# Designing a minibinder against ZapC

The target is the cell division protein ZapC from Psychrosphaera, possibly just one domain of it.

Target sequence: MQNSVTLIAKNFSIIRWLALQNNLVNWYWQVDVNSDEFILNLSNDIQFPTLFSRQQLLTTSQKHIPFTTEDAVVYSRFRELLALTKLNPQAQFSIAVNATAVHNYLGAYATKSWLFETIGNPGFYFESGDIVETESKSIGYYLVIDTDELTSTIMLLSEQQQIDTNRVFNQGQVIRVHNDRLEKKSNIESLAL

The starting binder has 63 residues in two helices: DEEMIFYFLSEFLYLFGLIAKVLKEIERDRKNGEIDEEDIEELEDLKRKFDELAEEFHELLSS

In silico complex, binder last:
């Protein structure tokens, strides 16, 4: 029997890593020493810079942070939801990776609720993964990354949202707002993204 | 092609997350003394899908 590497052996190795370590040795996050960027390192030396930097991380000067099974579960949950939208595959991947980074590694944001109109719908309840809208000079659609009884951390899914005369948010922008600025959307596949 | 490599990596991460979720469910059921054959079948199906994707990726890299 040959000991050649096969796709079956590669598949088994990945599953074994998942089961044994709850970490992924070949996939990891790091802070780049030159750019200070928070980067996801993938197989074959492919690096995927997130939108975030060292200053935004919850803890740490760590050189390597394993890509864990929790990261994978969070990523796949966001990816499943984003697949229901009209976003192209590259945007879905980028948003899901960045949302995972925020969910698992970034520190708390100060709220900036004054940027948006108050939505008069009492009793709104939100969960991570909900798609919501905010209203400023224009409408923006957001992914809820993290939420509590009062506020939510949200990421812009729309290509752009005009906030005021001088301020435009671009896709991937993260902000924390009070929940009374948010309206949950149920027809995800019809959203103009 | 950079676009195709990106597609494969995106799908690998997705399938890996699904496999991780099923493995967590199997471990929880095992601790409770319950074995659900549907979870094992789902895991085998996900392994098959992962293997098929890996074969396609290998062919892409073998230009």
């Amino acid at each position: 029997m040959q000991n050649s590497v096969t796709l079956i052996a590669k598949n088994f190795s990945i599953i074994r890593w998942l089961a044994l370590q709850n970490n992924l040795v070949n996939w990891y996050w790091q802070v780049d020493v030159n750019s200070d960027e928070f980067i996801l390192n993938l197989s074959n030396d492919i690096q995927f810079p997130t939108l975030f930097s060292r200053q935004q991380l919850l803890t740490t000067s760590q050189k390597h942070i394993p890509f864990t099974t929790e990261d994978a579960v969070v990523y796949s949950r966001f990816r499943e939801l984003l697949a229901l939208t009209k976003l192209n595959p590259q945007a879905q991947f980028s948003i899901a990776v960045n949302a995972t980074a925020v969910h698992n590694y970034l520190g708390a944001y100060a709220t900036k609720s004054w940027l948006f109109e108050t939505i008069g719908n009492p009793g709104f309840y939100f969960e991570s993964g909900d798609i919501v809208e905010t209203e400023s000079k224009s409408i923006g659609y957001y992914l809820v990354i993290d939420t509590d009884e009062l506020t939510s951390t949200i990421m812009l899914l729309s290509e752009q949202q005009q906030i005021d005369t001088n301020r435009v948010f671009n896709q991937g922008q993260v902000i924390r707002v009070h929940n009374d600025r948010l309206e949950k959307k149920s027809n995800i596949e019809s959203l103009a993204l | 092609d950079e676009e195709m490599i990106f597609y494969f990596l995106s799908e690998f991460l997705y399938l890996f997350g699904l496999i991780a979720k099923v493995l967590k469910e199997i471990e929880r059921d095992r601790k409770n003394g319950e074995i659900d054959e549907e979870d094992i079948e789902e895991l085998e199906d996900l392994k098959r899908k992962f293997d098929e994707l890996a074969e396609e990726f290998h062919e892409l890299l073998s230009s």

The site on ZapC spans helices bearing Ile14, Trp17, Leu18, Tyr75, Arg79 and Phe93, strands bearing Leu42 and Ile46, and loop residues such as Trp27. Every structure and effect here is a computer prediction, with no binding measured.

Each round makes substitutions in the binder and compares the result with the best design so far, called the reference.

## Round 1: E11L, F50S, F57S

What happens when Glu11 becomes leucine and two phenylalanines become serine? Predicted affinity falls sharply. No reliable pose emerges. Leucine cannot keep Glu11's salt bridge to ZapC's Arg79, and the phenylalanines, which had no steady target contact, may have supported the binder's fold.

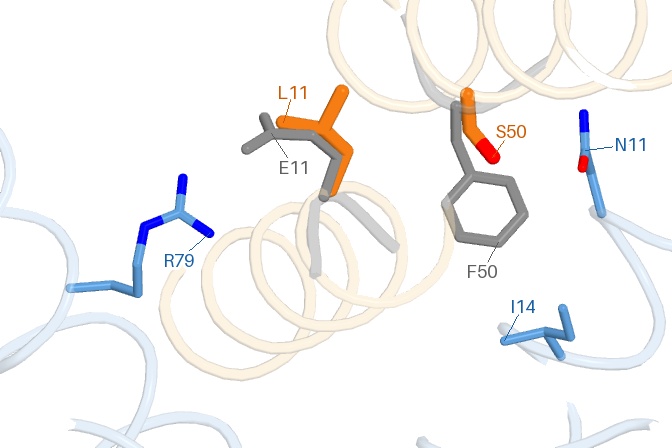
F50S and E11L, overlaid on the earlier pose, with ZapC's Asn11, Ile14 and Arg79; old side chains are gray, new ones orange and target residues blue. Dashes in these pictures mark polar contacts in a single prediction; a bond that most other predictions lack is treated as absent in the text.

## Round 2: K24S, A54G, E55I

How does the binder take serine, glycine and isoleucine at these positions? The set is predicted to be harmless. The pose shifts and Lys24's salt bridge to ZapC's Glu70 disappears, suggesting it is dispensable. Positions 54 and 55 make no steady target contact before or after. The start remains the reference.

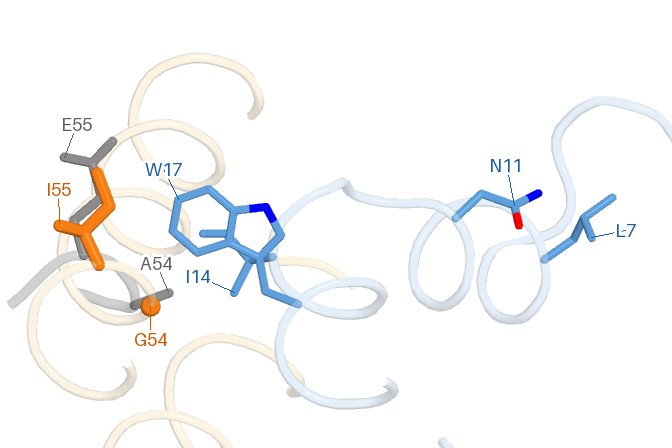
A54G and E55I with ZapC's Leu7, Asn11, Ile14 and Trp17.

## Round 3: L9N, F50Y

What comes of making positions 9 and 50 more polar? Predicted affinity rises, and this becomes the reference. Leu9 lay against ZapC's Leu42 and Ile46; asparagine keeps the Leu42 contact and hydrogen-bonds to the backbone of Ser43. On helix 2, Tyr50 newly meets the target's Trp17. Either substitution could be responsible.

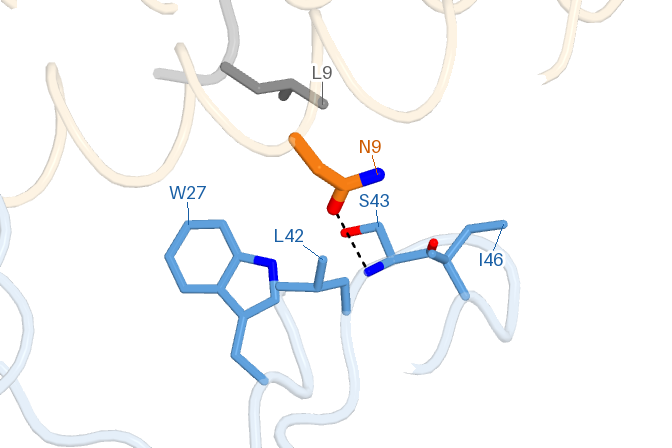
L9N with ZapC's Trp27, Leu42, Ser43 and Ile46.

## Round 4: A20I, H58E

How do a bulkier residue 20 and an acidic residue 58 fare? The variant is a better predicted binder, and both substitutions carry forward. Ala20 only grazed ZapC's Thr69 and Val73, whereas isoleucine rests on both and on the target's Leu18. Filling this largely nonpolar patch is the likelier cause, since position 58 has no steady target contact.

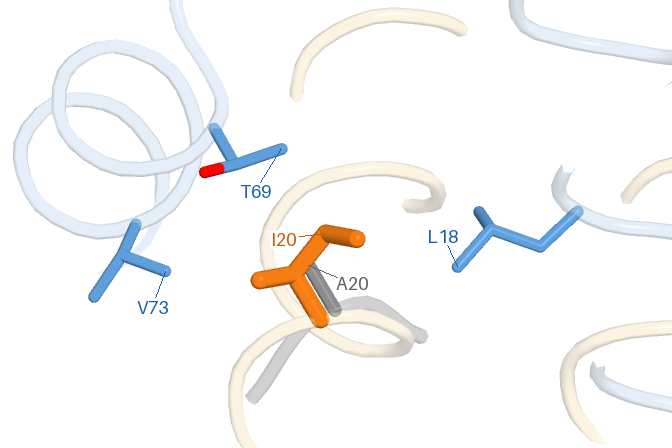
A20I with ZapC's Leu18, Thr69 and Val73.

## Round 5: L23E, A54Q

What do glutamate at 23 and glutamine at 54 do? Predicted affinity holds steady, so the reference stays. The pose shifts, position 23 leaves ZapC's Leu18, and Gln54 hydrogen-bonds to the target's Asn23. The loss and gain may cancel, or both may be minor.

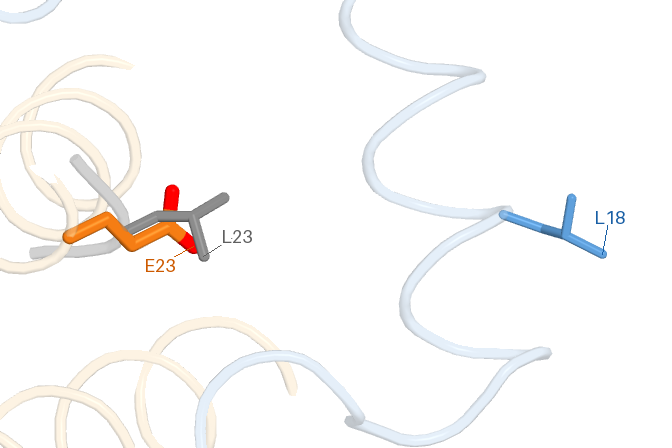
L23E with ZapC's Leu18.

## Round 6: F16Q, L23E, A54Q

What if F16Q joins that pair? The result is a far poorer predicted binder. Phe16 sat among ZapC's Leu18, Trp27 and Ala72, while glutamine keeps only a contact with the target's Leu24. Since the pair alone changed little, the damage points to F16Q, probably because a polar amide cannot replace a ring in this hydrophobic pocket.

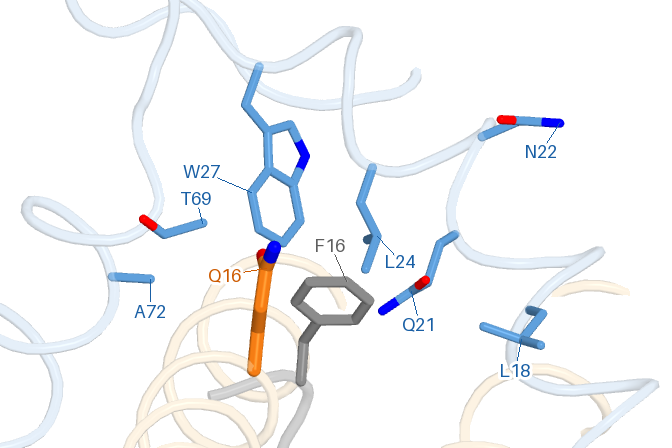
F16Q with ZapC residues including Leu18, Leu24, Trp27 and Ala72.

## Round 7: S10D, L18K

How do two new charges on helix 1 fare? They are predicted to be harmful. Asp10 and Lys18 form salt bridges with ZapC's Arg79 and Glu80, respectively. However, position 10 loses its backbone hydrogen bonds, the binder's Glu11 loses Arg79, and position 18 gives up leucine's packing. The new bridges apparently do not repay those losses.

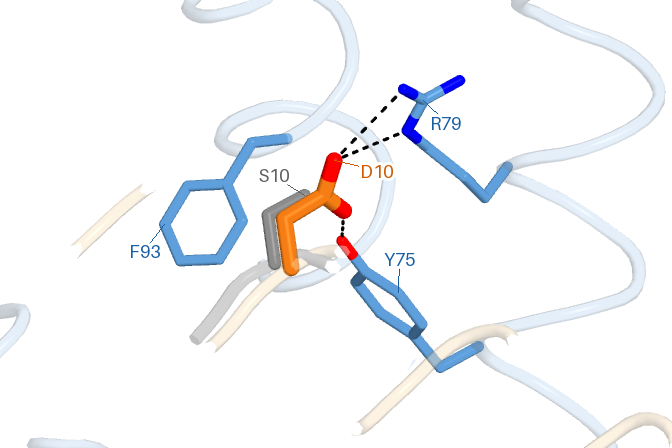
S10D with ZapC's Tyr75, Arg79 and Phe93.

## Round 8: N9F, L43M

What about phenylalanine at 9 and methionine at 43? The pair is predicted to be harmless, and the reference stands. Phe9 trades the hydrogen bond to ZapC's Ser43 for contact with Ile46, while Met43 touches the target's Ile14 as leucine did. Position 9 seems to accept either polar bonding or nonpolar packing.

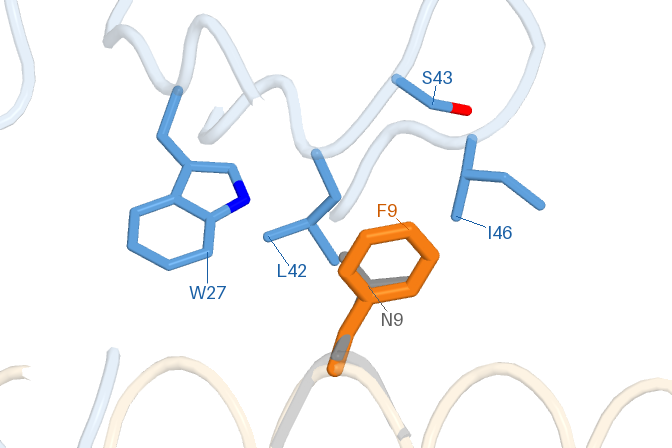
N9F with ZapC's Trp27, Leu42, Ser43 and Ile46.

## Round 9: I20H, L23M, R30N

Where do histidine, methionine and asparagine take the design? Predicted affinity falls. His20 loses isoleucine's contact with ZapC's Val73, Met23 adds one with Ile15, and position 30 stays peripheral. A polar ring may suit the patch at 20 less well, though no substitution is isolated.

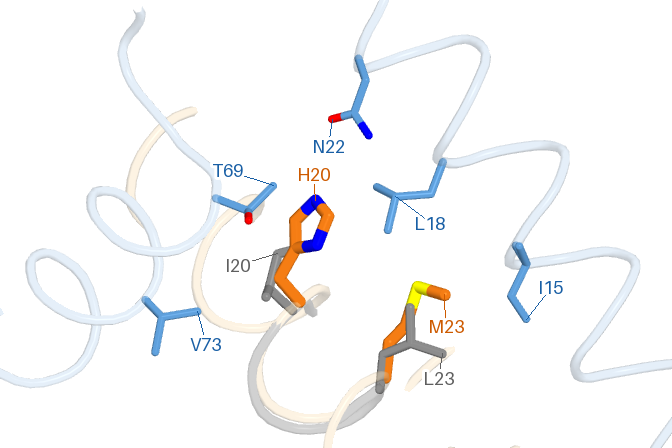
I20H and L23M with ZapC's Ile15, Leu18, Asn22, Thr69 and Val73.

## Round 10: S10D, K47V

What happens when S10D is paired with K47V? Predicted affinity falls steeply. Asp10 again gains a salt bridge to ZapC's Arg79 but lacks serine's backbone hydrogen bonds. The shorter Val47 touches the target's Ile14 instead of Trp17. Two setbacks with aspartate suggest it fits poorly here.

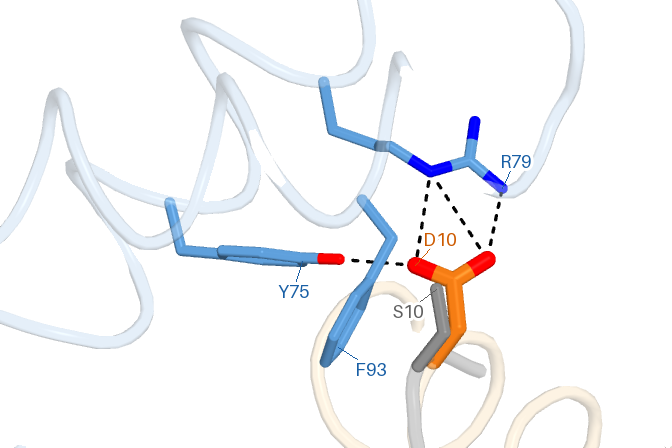
S10D with ZapC's Tyr75, Arg79 and Phe93.

## Round 11: S10T, K24E

How do threonine at 10 and a charge reversal at 24 compare? They give a poorer predicted binder. Threonine keeps the backbone hydrogen bonds to ZapC's Tyr75 and Arg79 but loses serine's side-chain ones. Glu24 cannot bridge to the target's Glu70 and may repel it. Since that bridge seemed dispensable in round 2, threonine is a plausible contributor.

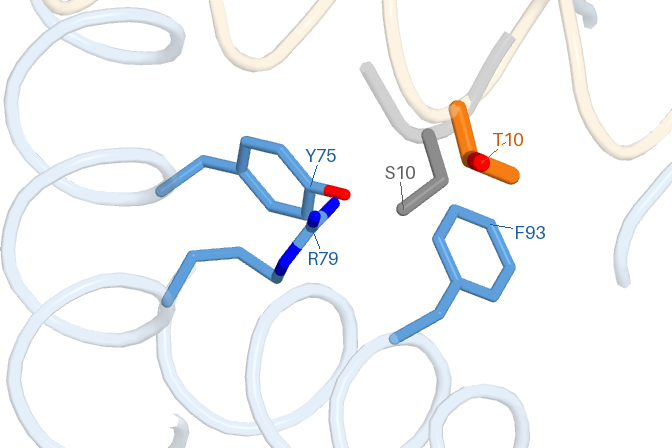
S10T with ZapC's Tyr75, Arg79 and Phe93.

## Round 12: E11K, K47R

What follows from lysine at 11 and arginine at 47? The pair is predicted to be very harmful. Arg47 keeps ZapC's Trp17 and adds Ile14, but Lys11 loses the salt bridge to Arg79, and the binder's Ser10 loses its backbone bond to that residue. Placing a positive charge near the arginine is the likelier problem.

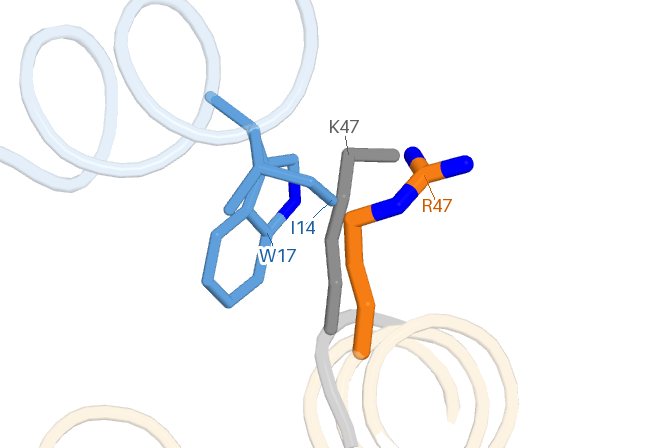
K47R with ZapC's Ile14 and Trp17.

## Round 13: Y14F, F16W, L43I

What do three conservative substitutions do? Predicted affinity falls. Phe14 and Ile43 keep their predecessors' contacts, while Trp16 exchanges ZapC's Leu18 for Asn22. The binder's Ile20 also loses the target's Leu18. The larger ring may fit the pocket less well, but the cause is uncertain.

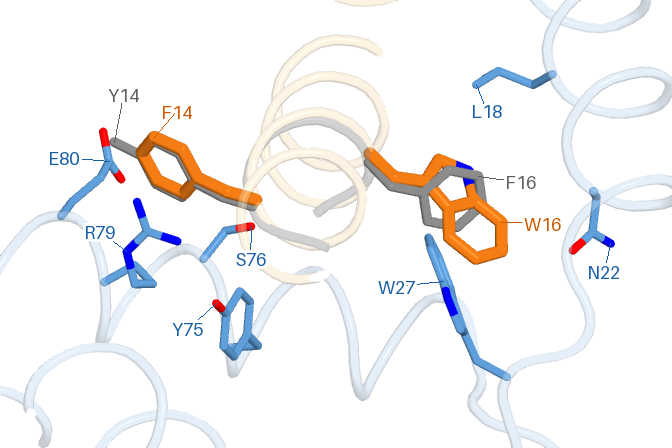
F16W and Y14F with ZapC residues including Leu18, Asn22, Trp27, Ser76 and Glu80.

## Round 14: K21Y, E44V

What if two charged residues become tyrosine and valine? Predicted affinity is about unchanged, and the reference stays. Position 21 loses its salt bridge to ZapC's Glu80, and position 44 leaves Ile14 to brush the target's Leu24. The binder adopts a different pose, so this says little about either contact's worth.

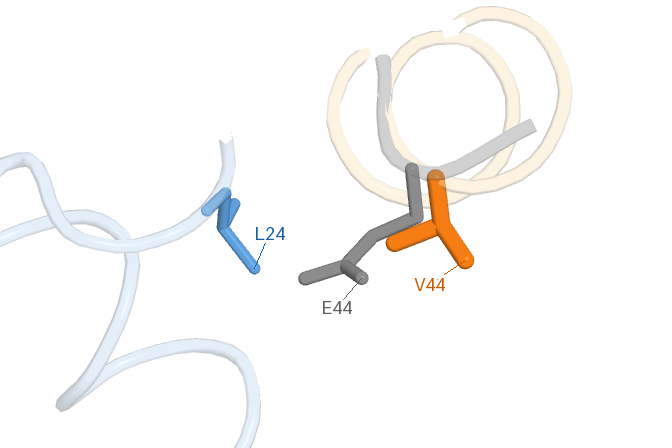
E44V with ZapC's Leu24, the old binder overlaid on the new pose.

## Round 15: E2R, F6I, A54Q

How do arginine at 2, isoleucine at 6 and glutamine at 54 combine? They are predicted to be helpful, giving a new reference. Unlike glutamate, Arg2 lies against ZapC's Ile46 and hydrogen-bonds to the backbone of Gln47. Ile6 keeps the target's Ile46 and Phe93 but drops Phe48, and Gln54 again bonds to Asn23. The added hydrogen bonds may help anchor both helices, though the credit cannot be divided.

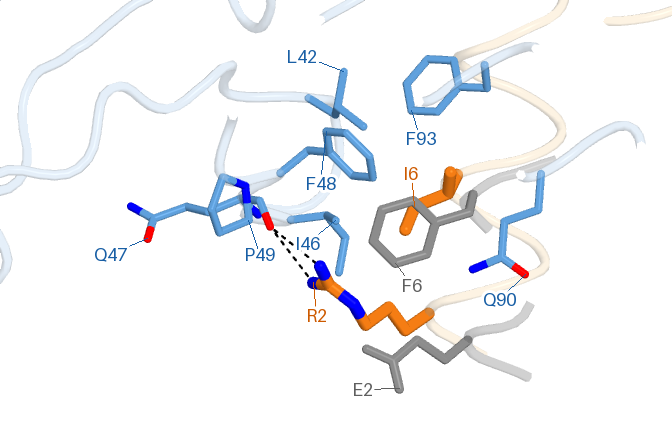
F6I and E2R with ZapC residues including Ile46, Gln47, Phe48 and Phe93.

## Round 16: I6A, E11W

What comes of shrinking residue 6 and enlarging residue 11? This is a much poorer predicted binder. Ala6 loses ZapC's Phe93 and scarcely reaches Ile46, while Trp11 merely brushes Arg79. Both the lost hydrophobic packing and the lost salt bridge could contribute.

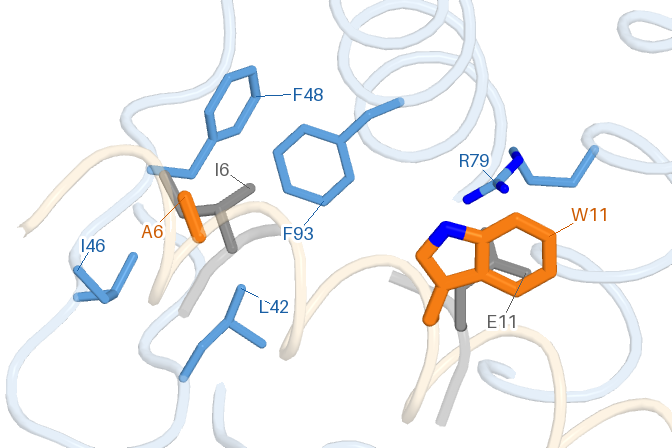
I6A and E11W with ZapC's Leu42, Ile46, Phe48, Arg79 and Phe93.

## Round 17: N9Q, E11R, F57Y

How do glutamine, arginine and tyrosine fare at these positions? Predicted affinity falls. Gln9 preserves most of asparagine's contacts, and Tyr57 gains a hydrogen bond to ZapC's Asn44. Arg11, however, cannot form the salt bridge to Arg79, a loss that probably outweighs that gain.

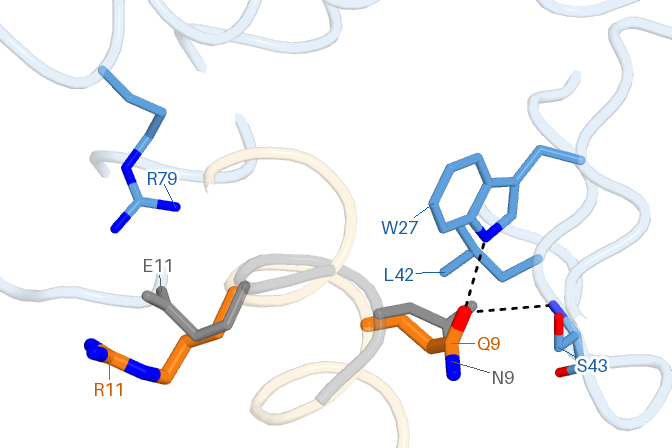
N9Q and E11R with ZapC's Trp27, Leu42, Ser43 and Arg79.

## Round 18: E11L, K24R, F57I

What does E11L do alongside K24R and F57I? The combination is predicted to be strongly harmful. The pose shifts, and the binder's Glu11 salt bridge and Ser10 backbone bond to ZapC's Arg79 both go. Positions 24 and 57 had only marginal target contacts, so suspicion again falls on position 11.

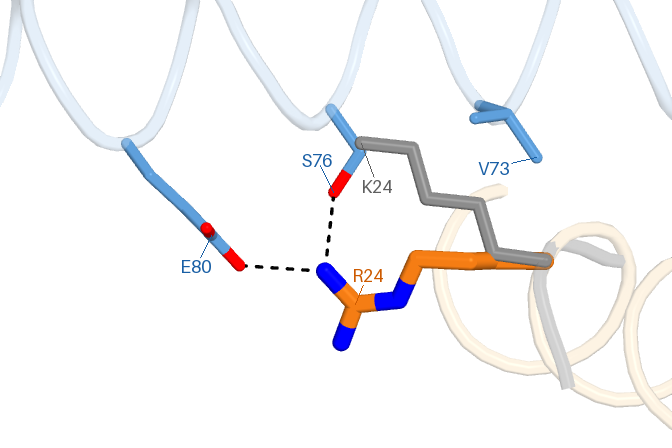
K24R with ZapC's Val73, Ser76 and Glu80, the old binder overlaid on the new pose.

## What ZapC wants from a binder

The best design is the reference from round 15, carrying E2R, F6I, L9N, A20I, F50Y, A54Q and H58E. It is a far better predicted binder than the start, with a confidently modelled interface.

Final sequence: DREMIIYFNSEFLYLFGLIIKVLKEIERDRKNGEIDEEDIEELEDLKRKYDELQEEFEELLSS

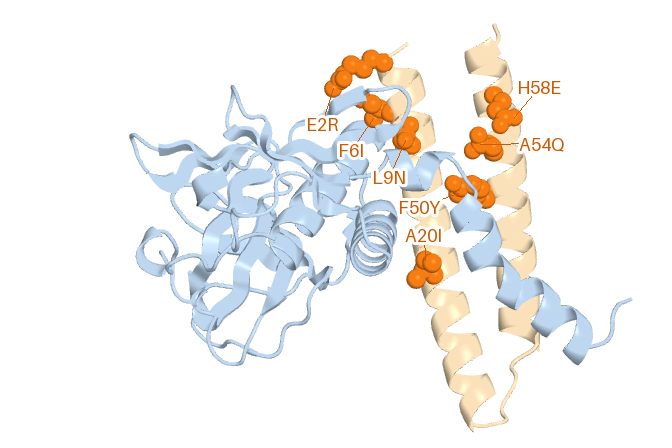
The whole final complex, with ZapC pale blue, the binder pale orange and side chains that differ from the start as orange spheres.

The predictions favor a polar anchor on helix 1: Ser10 hydrogen-bonding to ZapC's Tyr75 and Arg79, and Glu11 pairing with Arg79. Every variant replacing either one fares worse, although each also carries other substitutions.

Around that anchor, they favor hydrophobic side chains: isoleucine at 6 against ZapC's Ile46 and Phe93, phenylalanine at 16 against Leu18, Trp27 and Ala72, and isoleucine at 20 against Thr69 and Val73. The binder's Phe12 and Leu13 also cover the target's Trp27, but are never varied. Further out, the favored design sets Arg2 by ZapC's Gln47, Asn9 by Ser43, Tyr50 on Trp17 and Gln54 by Asn23, with some latitude at position 9.

The predictions argue against losing the negative charge at 11, putting aspartate or threonine at 10, or making 16 polar. More tentatively, they disfavor alanine at 6, tryptophan at 16 and histidine at 20.